Student: The target is a peptidase S24/S26A/S26B/S26C domain-containing protein from the Microgenomates group, possibly just one domain of it.

Target sequence: MFLSLLKVKGHSMEPMMKNGSFFMASSIPFWFAEPKKGDVILFGAEGKNIVKKIVKIQNRKYFIEGENRLDSKRFAPIGKKDIAGKIIFKF

Starting nanobody, numbered sequentially: QVQLQESGGGLVQPGGSLRLSCAASGSTSGIVVMGWYRQAPGKQRELVAAIASNGDTVYADSVKGRFTISRDNAKNTVYLQMNSLKPEDTAVYYCTASDLFRGRQYWGQGTQVTVSS

Predicted starting complex, target first:
């Protein structure tokens, strides 16, 4: 994913990202630096683009969580190849 | 630094059209998205439309089908063609530009659009 303007669907990243708001995601930052704790990233699962925050990195695996603890689903740790891009702007 | 020069605002009757322009100058190589926000009196500022350097566009639901955003990459200029204008489109319109590497959004001074009989 080079650059994409996308719309938030769902509440799992609230209050950081409100349902219906727009954001930009890009793979470009990861050309220059490895993903790190605190990055908000986009990855693909089951034909959907999913936004989560990196909370821990261990053994080249990225542990990810949503911002809304009441609505967030836990995901298994992912590899770098699963990361489509970094959220670089919220609108 | 990036400077944004807006033009094209004014007074127009309902059903009329206006075309807003915004030229970016300065250190523009990192700009990956340009767009327009608006703020009416007593309301929160809202995104109207944005266009990415790859041509991707987004529109607020309230303006879809009536407004068209476009970009002239050679001139670092974004345009907002506003058709079928309504009184509820009355607002100050702000041009914005977002720099990927600096992680910063720049803002114009704003241009008034008034839709009134």
């Amino acid at each position: 994913m080079f650059l994409s303007l996308l719309k938030v669907k769902g509440h799992s990243m609230e209050p950081m990202m409100k349902n219906g708001s727009f954001f930009m995601a890009s793979s470009i930052p990861f050309w220059f630096a490895e993903p790190k704790k605190g990055d908000v990233i986009l990855f693909g699962a089951e034909g959907k683009n999913i936004v989560k925050k990196i909370v821990k990195i261990q053994n080249r695996k990225y542990f990810i969580e949503g911002e809304n603890r009441l609505d967030s689903k836990r995901f298994a740790p992912i590899g770098k190849k699963d990361i489509a891009g970094k959220i670089i702007f919220k609108f | 630094q990036v400077q944004l020069q807006e033009s094209g605002g004014g007074l127009v009757q309902p059903g009329g059209s206006l075309r807003l322009s915004c030229a970016a100058s300065g250190s523009t190589s990192g700009i990956v998205v340009m767009g327009w926000y608006r703020q009416a009196p007593g309301k929160q500022r809202e995104l109207v439309a944005a266009i990415a350097s790859n041509g991707d566009t987004v529109y607020a639901d309230s303006v879809k089908g009536r407004f068209t955003i476009s970009r002239d990459n050679a001139k670092n200029t974004v345009y907002l063609q506003m058709n079928s204008l309504k009184p509820e489109d009355t607002a100050v319109y702000y041009c914005t530009a977002s720099d990927l590497f600096r992680g910063r959004q720049y803002w114009g001074q704003g241009t008034q659009v008034t839709v009134s009989s």

Tutor: All the structures and shifts in binding here come from computation, not measurement.

Student: What happens when the nanobody's serine 53 changes to isoleucine?

Tutor: The change is predicted to strengthen binding, and this variant becomes the reference. The starting nanobody cannot be placed reliably on the target, whereas now Ile53, in CDR2, rests against Leu3 on a target strand. Replacing a small polar side chain with a hydrophobic one probably gives the loop an anchor.

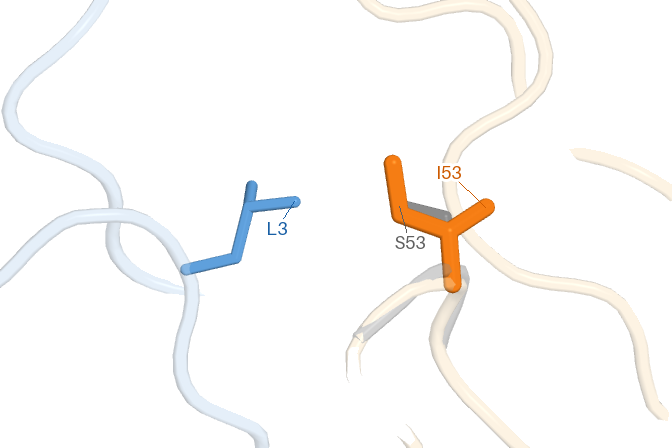
Serine 53 to isoleucine near target Leu3, with the old side chain gray, the new one orange and target residues blue. The close-ups each come from a single predicted structure, whose polar contacts are dashed; the description keeps to bonds found in a majority of the models.

Student: And next door, asparagine 54 to threonine?

Tutor: This comes out ahead in the prediction and is kept. Asn54 hydrogen-bonds to the backbone of target Leu3, while threonine only grazes that residue, and the binder's Asp56 also loses its packing against target Leu5. These losses don't explain the gain, but they suggest the hydrogen bond is dispensable.

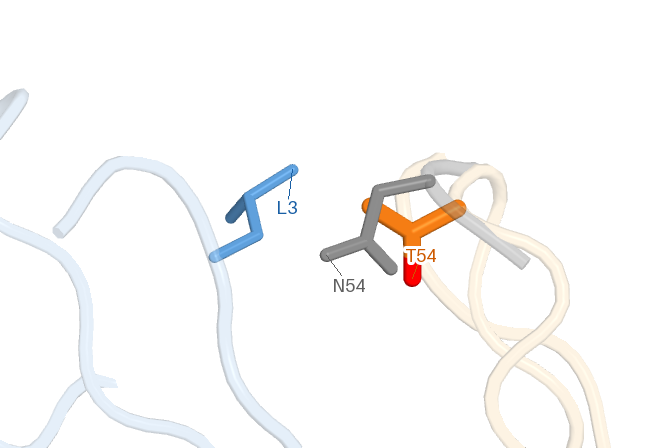
Asparagine 54 to threonine beside target Leu3.

Student: How about valine 33 to isoleucine with serine 98 to aspartate?

Tutor: The pair is far less likely to bind, by the model, and is dropped. In the reference, Val33 in CDR1 lies against target Met24 and Phe91, and Ser98 in CDR3 against Phe89. The variant has no reliable placement. A charge beside an aromatic ring could be costly, as could extra bulk at 33, but the effects can't be separated.

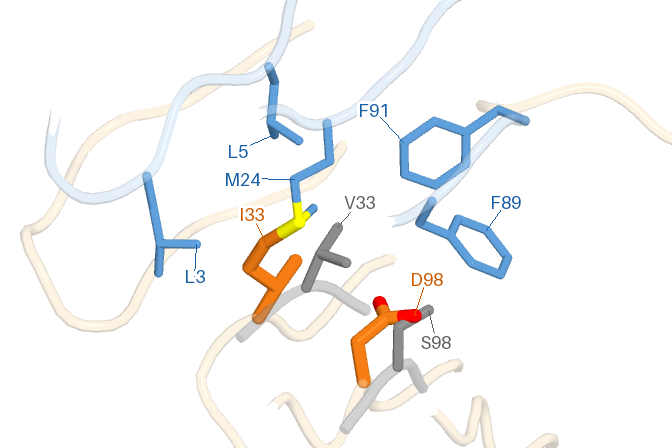
Valine 33 to isoleucine and serine 98 to aspartate, with target Met24, Phe89 and Phe91.

Student: What of valine 58 to isoleucine plus tyrosine 59 to phenylalanine?

Tutor: The modelled interaction gets stronger, so both join the reference. These CDR2 positions keep their partners: 58 packs against target Leu5 and Phe22, and 59 just brushes Phe22. Isoleucine may fill the hydrophobic space better, or shedding the hydroxyl may help; neither can take sole credit.

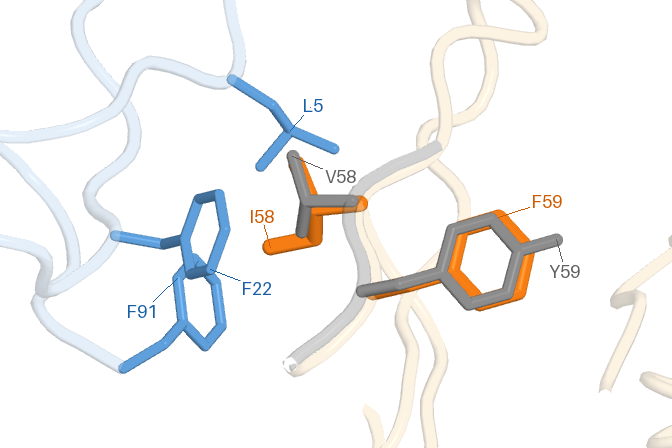
Valine 58 to isoleucine and tyrosine 59 to phenylalanine, with target Leu5, Phe22 and Phe91.

Student: Suppose we change alanine 50 to proline and alanine 52 to valine?

Tutor: The calculation strongly disfavors that, and both alanines stay. Yet contact grows in CDR2. Ala50 hardly reaches target Leu5, while proline packs against Leu5 and Phe91; Val52 adds Leu3 and Met24 to alanine's contact with Leu5. The binder's Val32 and Val33 also gain target Phe89. Perhaps proline, which lacks a backbone NH, strains the nanobody's strand, or the larger residues crowd the fit.

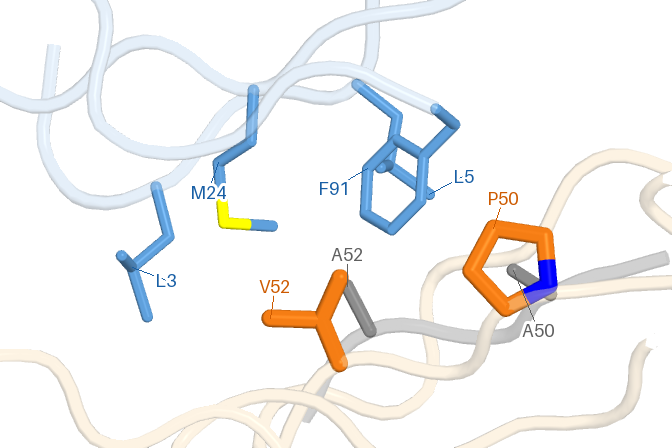
Alanine 50 to proline and alanine 52 to valine, with target Leu3, Leu5, Met24 and Phe91.

Student: What about aspartate 56 to tyrosine with leucine 100 to phenylalanine?

Tutor: This falls far behind in the prediction, leaving the reference as it is. Asp56 in CDR2 skims target Leu3 and Leu5, and Leu100 in CDR3 nestles against Ile28, in a helix, and Ile88, in a strand. With both rings present, the model finds no dependable arrangement. Either could be too bulky.

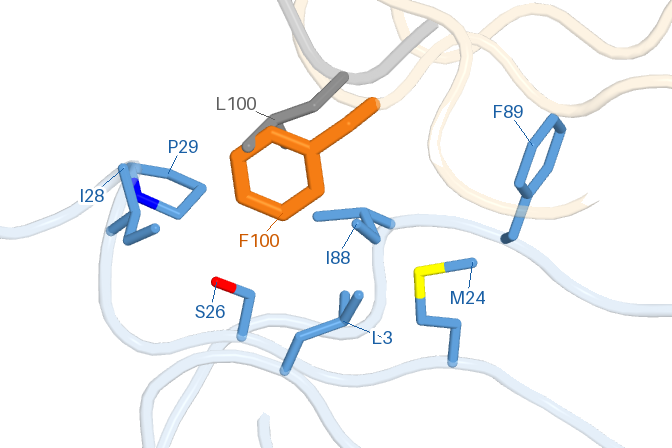
Leucine 100 to phenylalanine, with target residues including Ile28, Pro29 and Ile88.

Student: What does serine 98 to glycine do?

Tutor: It is predicted to weaken binding and isn't adopted. Serine packs against target Phe89, which glycine scarcely touches. The binder's Val33 gains Phe89 and its Ile58 gains Phe91, but framework Leu47 loses target Phe22. Removing the side chain may leave a gap or loosen CDR3.

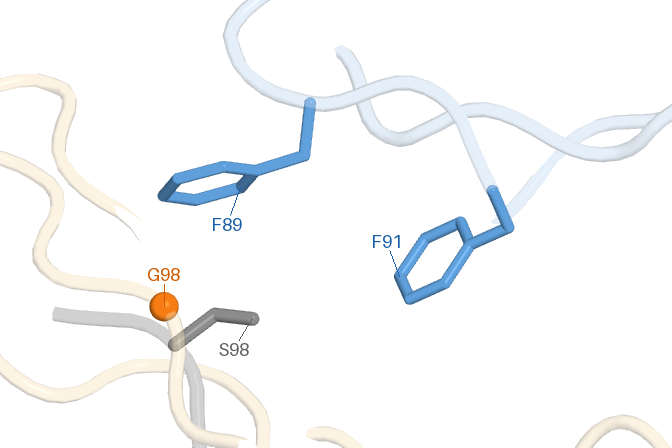
Serine 98 to glycine near target Phe89 and Phe91.

Student: And glutamine 105 to tryptophan?

Tutor: The modelled interaction gets much weaker, so the reference stands. Gln105 in CDR3 only grazes target Phe91, whereas tryptophan packs against both Phe89 and Phe91. The binder's Val33, Ala50 and Asp56 gain contacts too, but Val33 loses target Met24, Leu47 loses Phe22 and Ile58 loses Leu5. In this setting, the big ring seems to be accommodated at the expense of packing elsewhere.

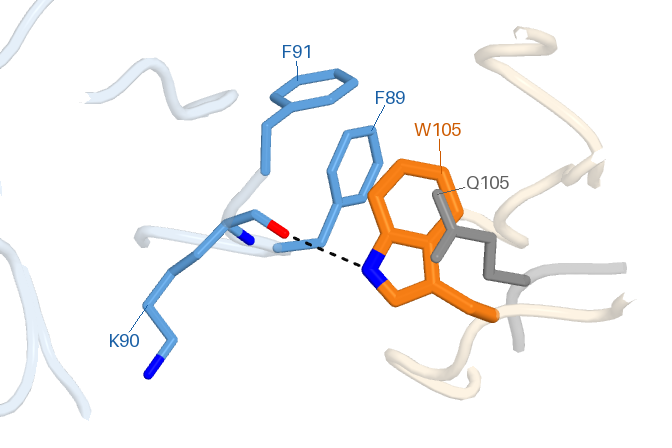
Glutamine 105 to tryptophan, with target Phe89, Lys90 and Phe91.

Student: How does aspartate 56 to tyrosine fare alone?

Tutor: The nanobody is much less likely to bind, by the model, and Asp56 stays. Its light touch on target Leu3 and Leu5 gives way to no reliable placement at all, perhaps because the ring doesn't fit. Tyrosine is thus enough to account for the earlier pair's result, which leaves Phe100's effect unknown.

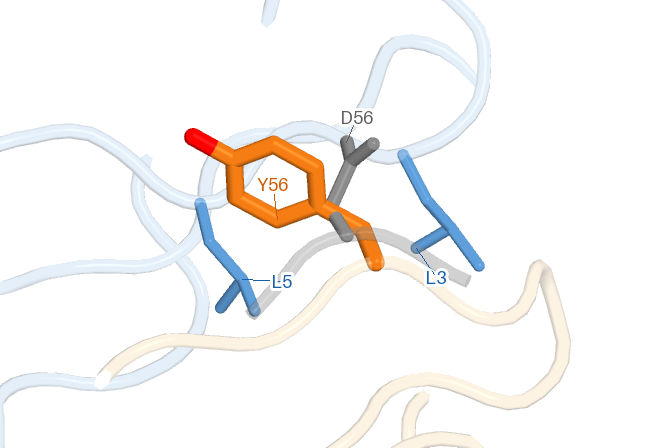
Aspartate 56 to tyrosine beside target Leu3 and Leu5.

Student: What about valine 33 to glutamine?

Tutor: Predicted binding is about the same, and valine is retained. Glutamine still lies against target Met24 and Phe91, presumably using its methylene groups. The binder's Ala50 and Ile58 pick up Phe91, and Thr54 picks up Leu3, with no clear benefit.

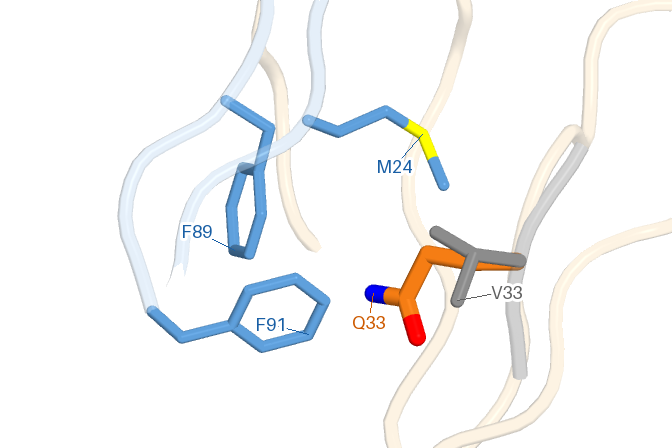
Valine 33 to glutamine, with target Met24, Phe89 and Phe91.

Student: And phenylalanine 59 to tyrosine with phenylalanine 101 to arginine?

Tutor: That variant is disfavored by the calculation and set aside. Either ring at 59 just brushes target Phe22. In CDR3, Phe101 packs against target Ile28, while arginine finds no lasting partner. Losing that hydrophobic contact is a plausible cause, though the restored hydroxyl may contribute.

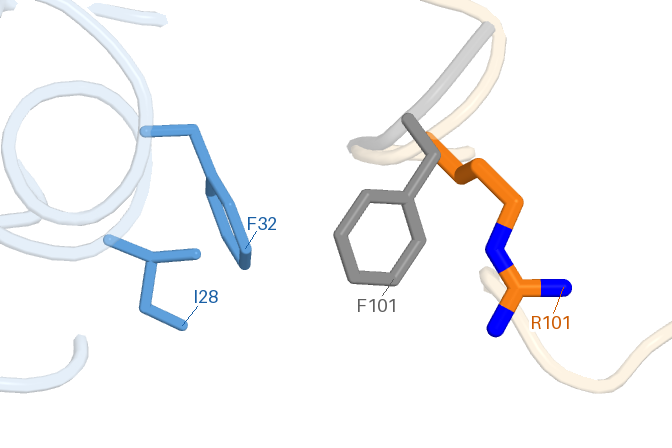
Phenylalanine 101 to arginine near target Ile28 and Phe32.

Student: What follows from alanine 52 to leucine and leucine 100 to threonine?

Tutor: They come out behind in the prediction, and neither is kept. The nanobody shifts: position 52 trades target Leu5 for Met24 and Phe91, and 100 trades packing on Ile28 and Ile88 for a hydrogen bond to Ser26. The binder's Tyr37 bonds to the backbone of target Lys90, and Val33 and Ala50 gain packing, but Leu47, Ile53 and Ile58 lose target Phe22, Leu3 and Leu5, respectively. The new contacts apparently don't repay the hydrophobic ones lost.

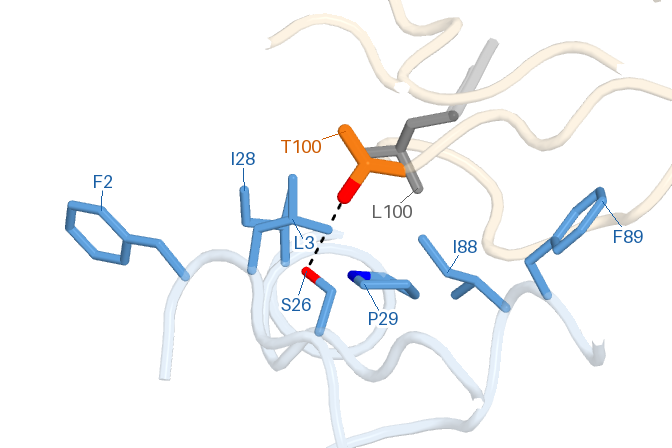
Leucine 100 to threonine, with target residues including Ser26, Ile28 and Ile88.

Student: What if serine 98 to glycine and glutamine 105 to tryptophan are combined?

Tutor: Together they are predicted to strengthen binding greatly, making this the new reference, although each alone is disfavored. Gly98 gives up most of serine's contact with target Phe89, and Trp105 packs against Phe89 and Phe91, where glutamine only skims Phe91. The binder's Val32 and Val33 gain Phe89 and Ala50 gains Phe91, this time without the losses elsewhere. Glycine probably supplies the room or flexibility tryptophan needs, while tryptophan covers the surface serine vacates.

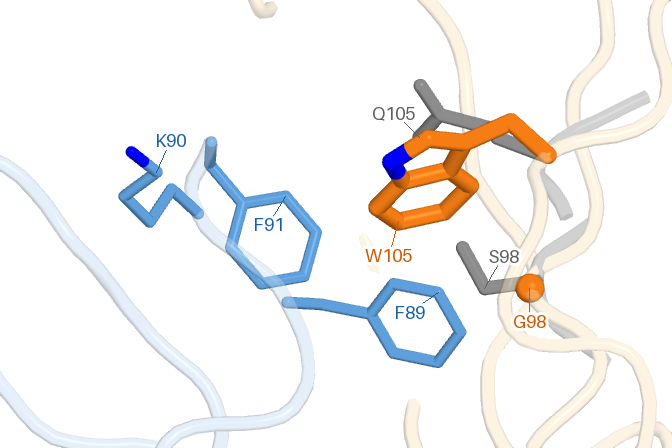
Serine 98 to glycine and glutamine 105 to tryptophan, with target Phe89, Lys90 and Phe91.

Student: How about aspartate 99 to tyrosine?

Tutor: The modelled interaction weakens, so aspartate remains. Both residues make only glancing contact with target Phe89. The binder's Phe101 gains target Phe32, but its Val32 loses Met24 and Phe89. The ring may rearrange CDR3 without adding useful packing of its own.

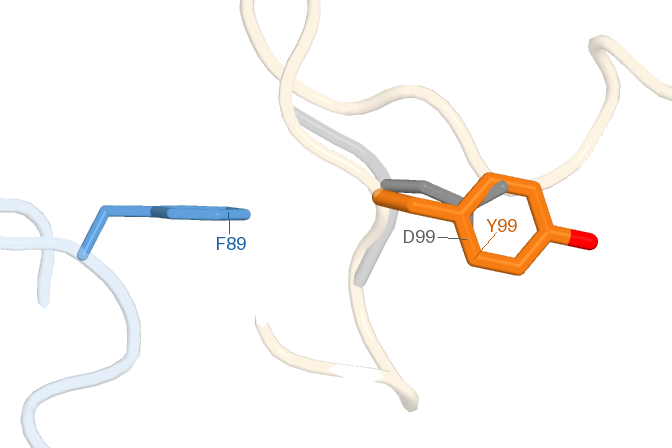
Aspartate 99 to tyrosine beside target Phe89.

Student: And leucine 100 to arginine?

Tutor: This is far less likely to bind, by the model, and is discarded. Leu100 now sits against target Ile28, Pro29 and Ile88, and arginine holds on to only Ile28. A charged group probably suits this nonpolar site poorly, and a new contact between binder Asp56 and target Leu5 doesn't compensate.

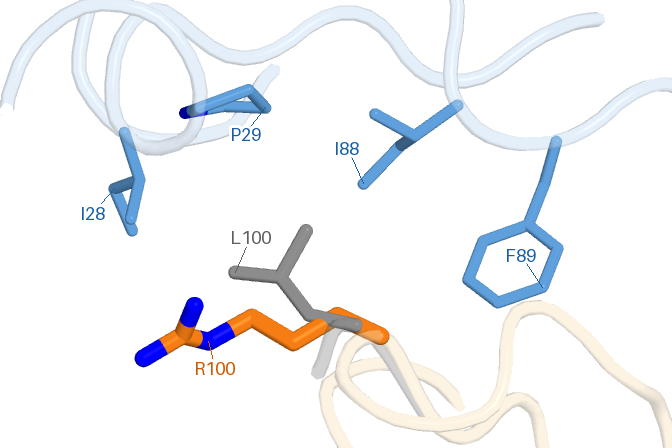
Leucine 100 to arginine, with target Ile28, Pro29, Ile88 and Phe89.

Student: What about leucine 100 to isoleucine?

Tutor: The prediction is roughly level, and leucine stays. Isoleucine packs against the same target residues, Ile28, Pro29 and Ile88, suggesting that size and hydrophobicity matter more here than branching.

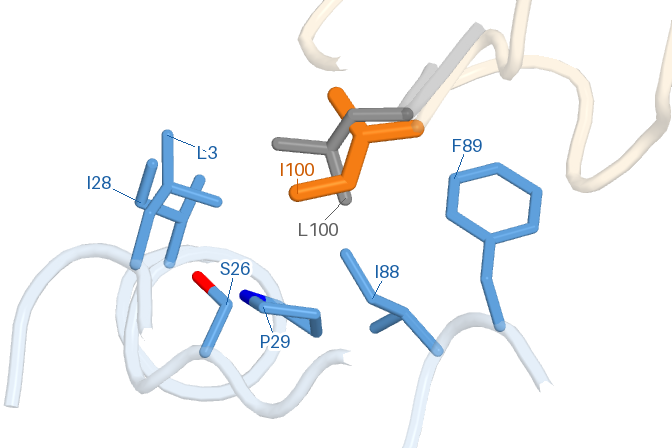
Leucine 100 to isoleucine, with target residues including Ile28, Pro29 and Ile88.

Student: And isoleucine 58 to methionine with leucine 100 to phenylalanine?

Tutor: The pair is heavily disfavored by the calculation and isn't carried forward. Met58 keeps isoleucine's target partners, Leu5, Phe22 and Phe91, and Phe100 keeps Ile28, Pro29 and Ile88. The contacts don't explain the drop, and either change could be responsible.

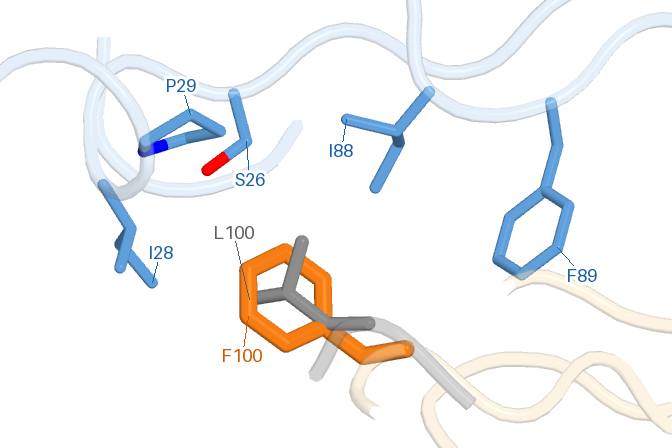
Leucine 100 to phenylalanine, with target residues including Ile28, Pro29 and Ile88.

Student: What does aspartate 56 to glycine do?

Tutor: Predicted binding hardly moves, so the reference holds. Both residues just brush target Leu5, and binder Thr54 gains target Phe2. Aspartate's charge seems unnecessary here, so tyrosine's earlier cost more likely reflects its bulk.

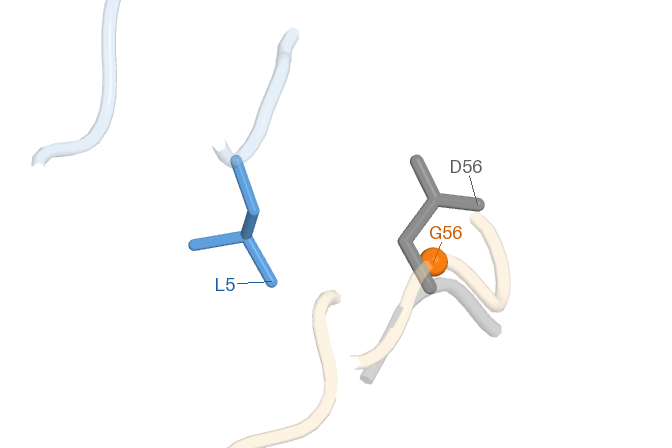
Aspartate 56 to glycine beside target Leu5.

Student: Which design is best overall?

Tutor: The one carrying Ile53, Thr54, Ile58, Phe59, Gly98 and Trp105. It is predicted to bind far more strongly than the start, with a confidently modelled interface.

Final sequence: QVQLQESGGGLVQPGGSLRLSCAASGSTSGIVVMGWYRQAPGKQRELVAAIAITGDTIFADSVKGRFTISRDNAKNTVYLQMNSLKPEDTAVYYCTAGDLFRGRWYWGQGTQVTVSS

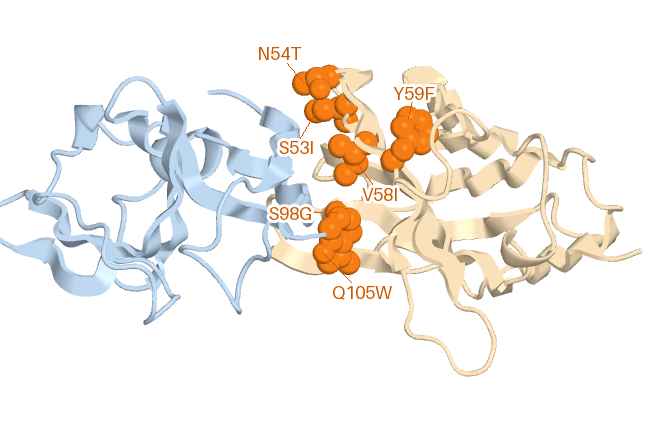
The whole final complex, with the target pale blue, the binder pale orange and side chains that differ from the start as orange spheres.

Student: So what does this target want from a binder?

Tutor: The predictions favor closely fitted hydrophobic packing. On the CDR2 side, aliphatic Ile53 covers target Leu3, small Ala52 meets Leu5, and Ile58 spans Leu5, Phe22 and Phe91, supported by Leu47 and Ala50. The binder's Val32 and Val33 cover target Met24 and Phe89, though 33 also tolerates glutamine. Position 100 calls for leucine or isoleucine against target Ile28, Pro29 and Ile88. Target Phe89 and Phe91 suit tryptophan at 105, provided glycine at 98 accompanies it.

The calculations argue against arginine at 100, tyrosine at 56 or 99, and either half of the glycine and tryptophan pair alone. Larger residues at 50 and 52, aspartate at 98, phenylalanine or threonine at 100 and arginine at 101 are also suspect, though they appear only alongside other changes. Above all, the predictions favor new contacts that leave the existing hydrophobic packing intact.